Client: The target is UPF0145 protein CCS41_03620 from Enterobacterales.

Target sequence: MQLSTTPTLQGFIISEYCSIVSSEVMLNINAFQGFLTGIRDLIGGRVKGYELALRKARENAFTKLQIQAEELGAHAVVGITIDYQMIGKGGNMLMICIKGTAVKLLAQTP

Starting minibinder: SSRIEEIRRLLSELIGIAKAAARSPAPDNIIRDMIDLMGELAKEATPEQKERAEEARRKLREKLAQ

Modelled complex:
Amino acid sequence: MQLSTTPTLQGFIISEYCSIVSSEVMLNINAFQGFLTGIRDLIGGRVKGYELALRKARENAFTKLQIQAEELGAHAVVGITIDYQMIGKGGNMLMICIKGTAVKLLAQTP
Amino acid sequence: SSRIEEIRRLLSELIGIAKAAARSPAPDNIIRDMIDLMGELAKEATPEQKERAEEARRKLREKLAQ
């Protein structure tokens, strides 16, 4: 399964537009604070690897998106966008929203 | 794969989150941290990213002033 933010994929022709696919995951504010601390450590040169609950949440959202596309018989998801929303009381949750278009591909031959 | 590419990726992600935080309730300390970090990350950013970061920082500062 190929995932891309571009509307097309080099070397392929889109043979079918299957459906819009989307996924959402939620991250509490404490985990988001850990992400910010990790960035601060990176800037300070102290740690190369910042452990990011945000990265894991994003990976989970992409996995959910891929599963939806696979259920449609798609070969790729194109036009992927990632959006964020602060929700809950006092903005105590971060929602990550990923969406795109599930498509079928044909290889482009000369 | 370079440190600069990682900084630019993190800045793009942080700008997106900052836009959301500008439109909704968010803890003041989180807003202040985002303003500061966007400023630091922008030092290694493309001109386009610097402009986006400054716009996001301006909106968050306006939010704190309210």

Consultant: Every structure here, and every gain, loss or tie, is a computational estimate rather than a measurement.

Client: What does E40A do? The binder's Glu40, in helix 2, rests against target Ile43.

Consultant: The modelled interaction stays about the same. Alanine still meets Ile43, so the acid seems dispensable. The starting design remains the running best.

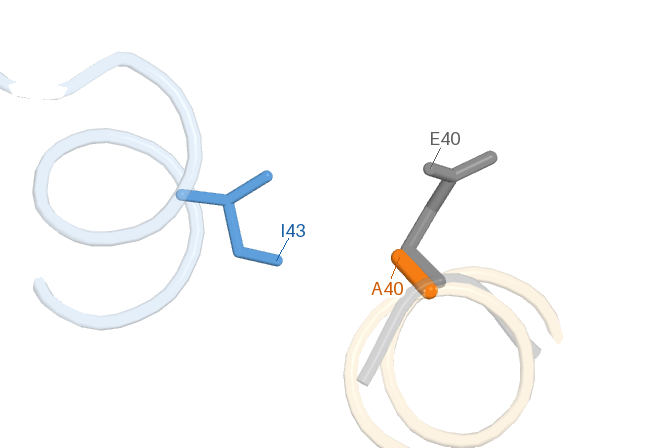
E40A beside target Ile43, with the old side chain gray, the new one orange and target residues blue. Each close-up shows one of several predicted models, with close polar atoms joined by dashes; the discussion ignores those that don't recur across predictions.

Client: And E40Q, at that same contact with Ile43?

Consultant: Predicted affinity holds steady. Glutamine also touches Ile43, again suggesting that the charge matters little.

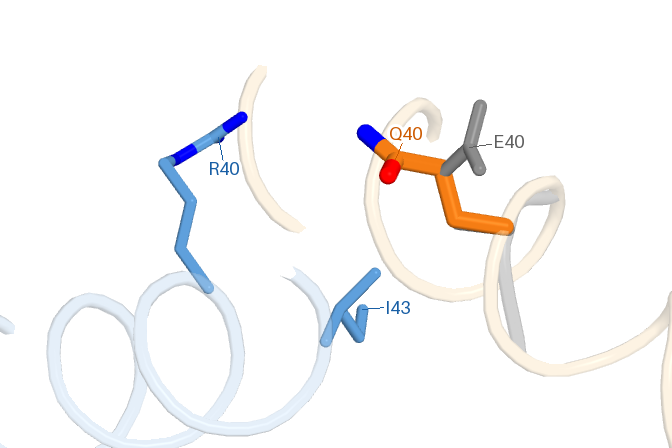
E40Q with target Arg40 and Ile43.

Client: In helix 1, Ala20 lies against the target's strand residues Tyr84 and Gln85. How does A20M fare?

Consultant: It underperforms in silico. Methionine keeps both partners, so the contacts don't explain the drop; perhaps a long side chain fits awkwardly there.

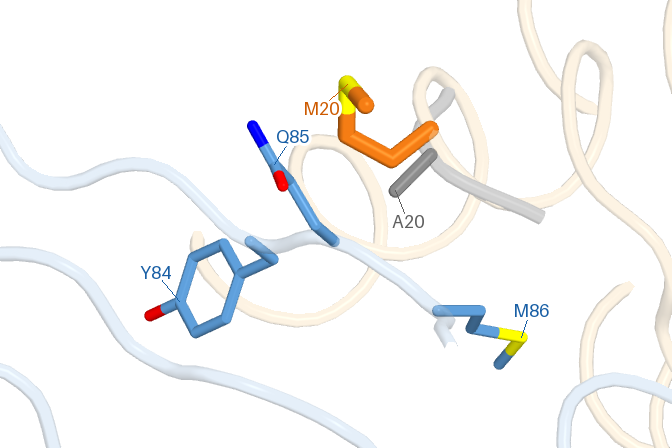
A20M with target Tyr84, Gln85 and Met86.

Client: What about M34W with E40L? In helix 2, Met34 touches target Phe32 and Leu36, and Glu40 touches Ile43.

Consultant: The modelled interaction gets weaker. Leucine keeps Ile43, but tryptophan loses Leu36, and binder Ile17 loses target Leu94 amid other shifts. The bulky ring may disturb the fit, though neither swap is tested alone.

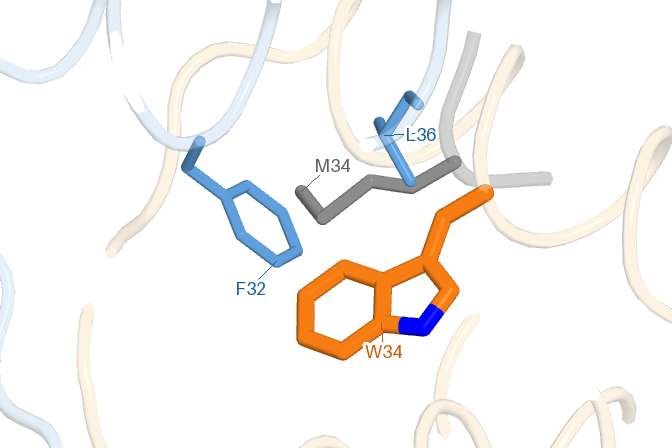
M34W with target Phe32 and Leu36.

Client: Binder Asp33, in helix 2, forms a salt bridge with target Arg40. What happens with D33Y?

Consultant: Predicted affinity is essentially unchanged. Tyrosine hydrogen-bonds to Arg40 and lies against it and the target's Leu36 and Thr37, which may offset the lost charge pair.

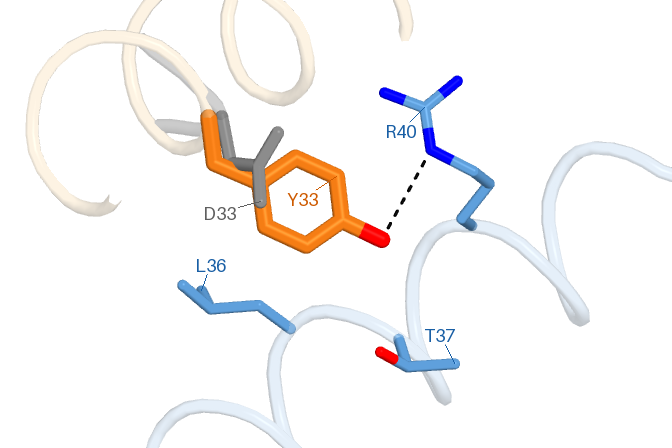
D33Y with target Leu36, Thr37 and Arg40.

Client: Take E6N with L14D, in helix 1. Glu6 leans on and hydrogen-bonds to target Tyr50 and pairs with Arg55; Leu14 only grazes target Phe35, Leu36 and Ile39.

Consultant: This candidate underperforms badly in silico, with no reliable placement on the target. Asparagine cannot form a salt bridge, and aspartate brings charge near a greasy patch. Either could be responsible.

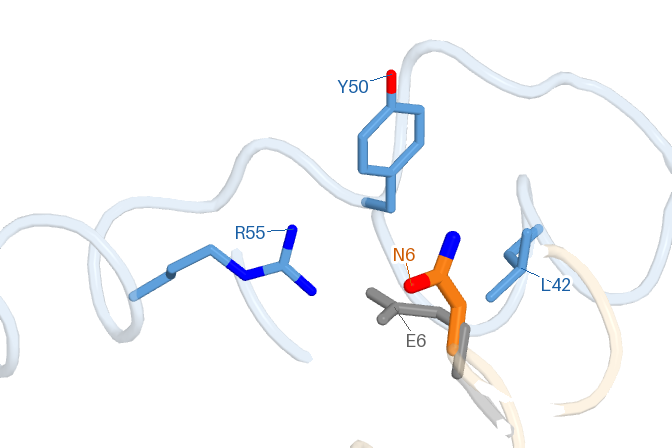
E6N with target Leu42, Tyr50 and Arg55.

Client: How about A20P, at the alanine against target Tyr84 and Gln85?

Consultant: Predicted affinity decreases sharply, and the binder's position becomes uncertain. Proline lacks a backbone amide hydrogen and probably distorts helix 1 where it meets the strand.

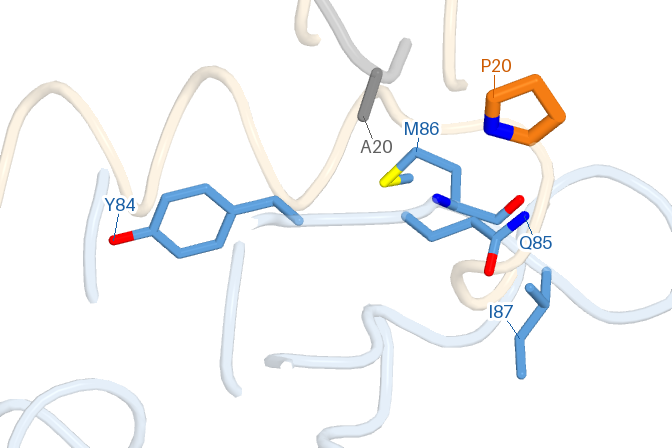
A20P laid onto the earlier design's pose, with target Tyr84, Gln85, Met86 and Ile87.

Client: And E13I with L41V? Glu13, in helix 1, touches target Leu54 and pairs with Arg58. Leu41, in helix 2, rests on target Ile39 and Ile43.

Consultant: The candidate draws level in silico. Isoleucine nestles against target Phe35 and Arg58, while the shorter valine hardly reaches its partners. A gain might mask a loss, or both swaps might be neutral.

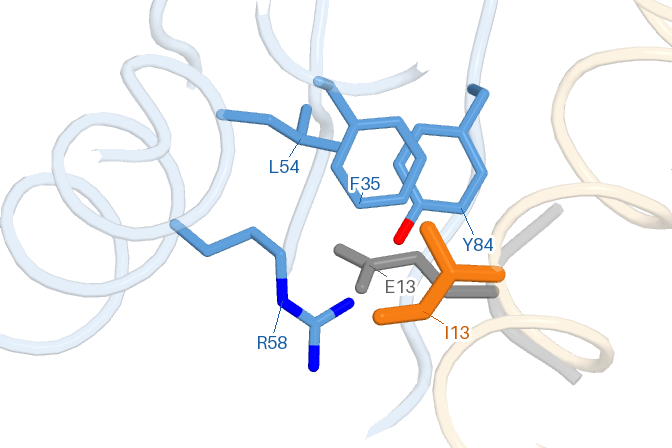
E13I with target Phe35, Leu54, Arg58 and Tyr84.

Client: Ser24, in the binder's loop, touches target Met86. What does S24G do?

Consultant: Predicted affinity increases. Glycine makes no lasting contact itself, but binder Pro25 now rests on target Met86 and Gly91, and binder Pro27 also reaches Gly91. Glycine's backbone freedom probably lets the loop settle closer. This becomes the running best.

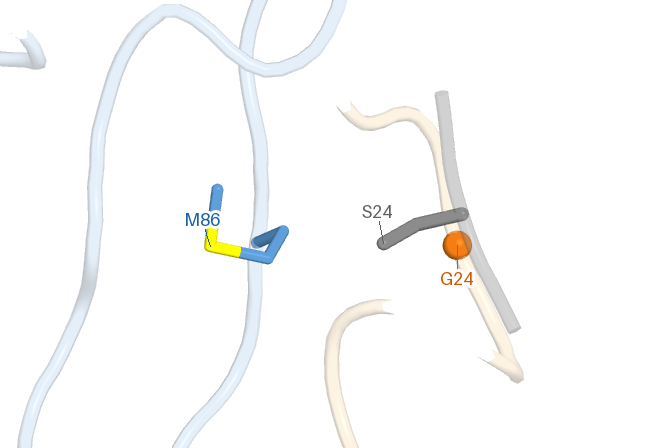
S24G with target Met86.

Client: On that background, what about D33E, at the salt bridge to target Arg40?

Consultant: The modelled interaction hardly moves. The longer glutamate keeps the bridge and adds contact with target Leu36, so either acid appears to serve. Asp33 stays.

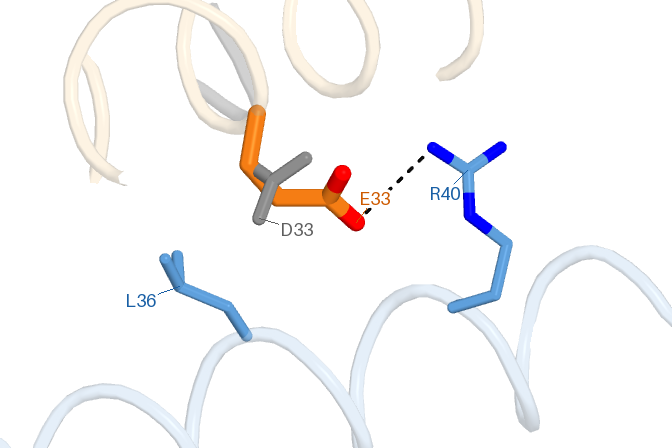
D33E with target Leu36 and Arg40.

Client: Arg23, in helix 1, hydrogen-bonds to the backbone of target Tyr84. How does R23K compare?

Consultant: It ties with the running best in silico. Lysine holds no consistent contact, suggesting that the bond contributes little.

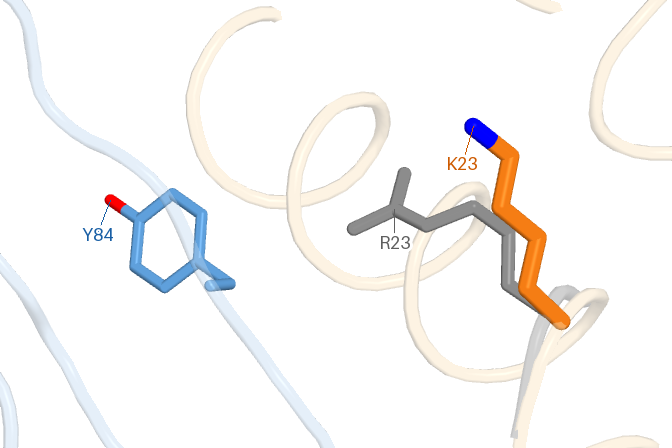
R23K with target Tyr84.

Client: Consider I17R with A20V, in helix 1. Ile17 sits against target Phe32, Tyr84 and Leu94, and Ala20 against Tyr84 and Gln85.

Consultant: The modelled interaction gets much weaker, and no dependable binding arrangement emerges. Arginine would push charge into a hydrophobic cluster, and branched valine may crowd the strand. Their effects can't be separated.

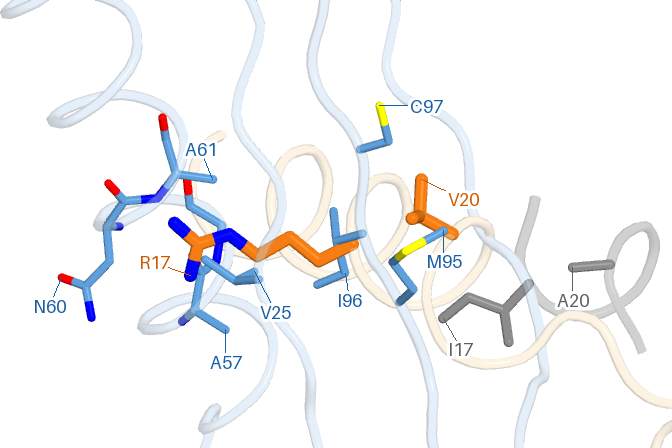
I17R and A20V laid onto the earlier design's pose, with target residues including Val25, Arg58, Met95 and Ile96.

Client: What of R9K with E40K? Arg9, in helix 1, just brushes target Arg55, and Glu40 touches Ile43.

Consultant: Predicted affinity stays much the same. Lys9 has no stable partner, and Lys40 keeps Ile43 despite lying near the target's like-charged Arg40. Both binder positions seem tolerant.

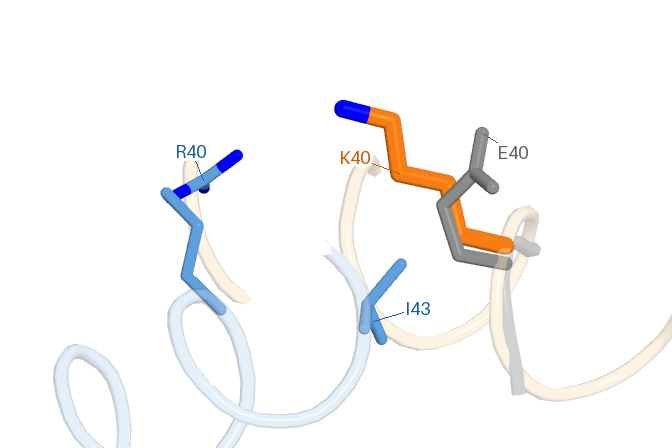
E40K with target Arg40 and Ile43.

Client: And E13T with G16Q, in helix 1? Glu13 pairs with target Arg58, while Gly16 scarcely reaches target Tyr84.

Consultant: This candidate outperforms the running best in silico and replaces it. Threonine hydrogen-bonds to Arg58 and glutamine lies against Tyr84, although binder Ala20 loses Gln85. Glutamine may fill a gap and steady the helix better than glycine, but the credit belongs to the pair.

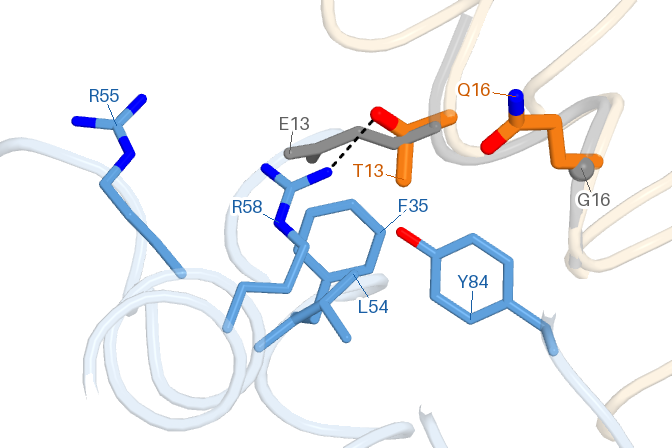
E13T and G16Q with target Phe35, Leu54, Arg55, Arg58 and Tyr84.

Client: With those in place, what does D33E do at the Arg40 salt bridge?

Consultant: Once more, predicted affinity is about level. Glutamate retains the bridge and touches target Leu36, apparently adding little, so Asp33 remains.

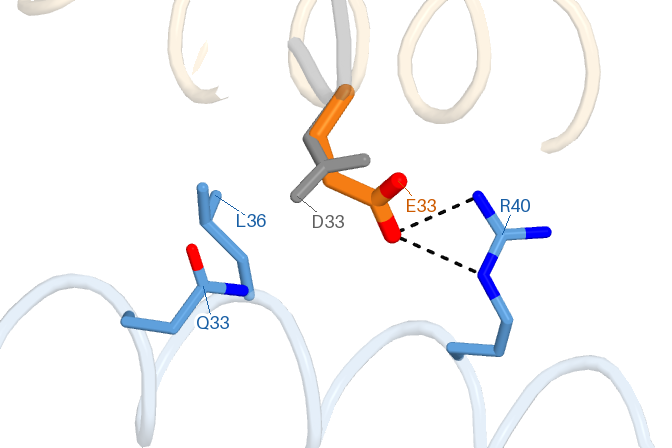
D33E with target Gln33, Leu36 and Arg40.

Client: How about I17L with I30V? Ile17 touches target Phe32, Tyr84 and Leu94. Ile30, in helix 2, touches target Ile29, Phe32, Gln33 and Leu36.

Consultant: The modelled interaction gets weaker, so neither is kept. Leucine retains its partners and adds target Phe35, but valine loses Leu36, and binder Leu10 loses target Ile39. Exact shape probably matters on this hydrophobic surface, though neither swap can be singled out.

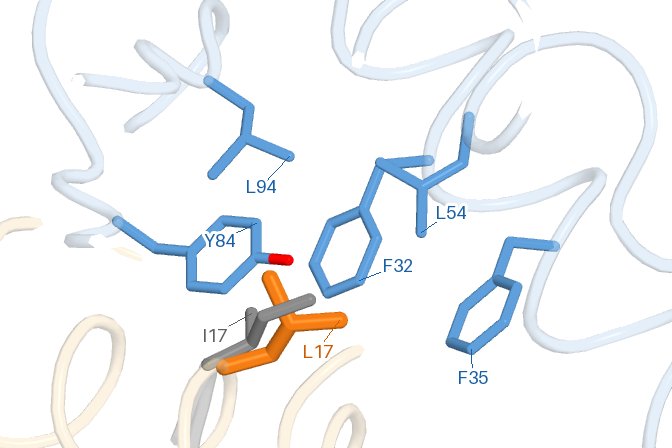
I17L with target Phe32, Phe35, Leu54, Tyr84 and Leu94.

Client: Which design comes out on top overall?

Consultant: The one carrying S24G, E13T and G16Q. It outperforms the start by a wide margin in silico, with a confidently predicted interface.

Final sequence: SSRIEEIRRLLSTLIQIAKAAARGPAPDNIIRDMIDLMGELAKEATPEQKERAEEARRKLREKLAQ

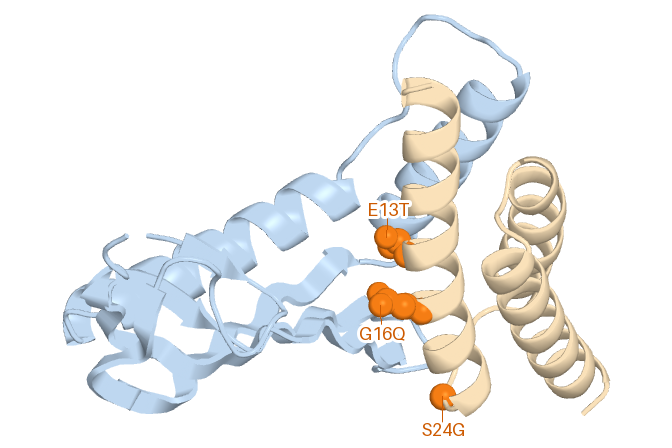
The final complex, with the target pale blue, the binder pale orange and side chains differing from the start as orange spheres.

Client: So what does this target want from a binder?

Consultant: The predictions favor well-fitted hydrophobic side chains. Binder Leu10, Ile30, Met34, Leu37 and Leu41 cover the target's helical face around Phe32, Phe35, Leu36, Ile39 and Ile43, while Ile17 links Phe32 to Tyr84 and Leu94. Beside target Tyr84, they favor a small alanine at binder position 20, and glutamine at 16 together with threonine at 13, which reaches Arg58. Glycine at 24 appears to help the loop's prolines meet target Met86 and Gly91.

Among the polar contacts, binder Glu6 engages target Tyr50 and Arg55, and either an acid or tyrosine at 33 suits target Arg40. Binder positions 9, 23 and 40 look forgiving.

The predictions argue against methionine or proline at 20. Less certainly, because these swaps come in pairs, they argue against charge at 14 or 17, losing Glu6, tryptophan at 34, and reshaping Ile17 and Ile30.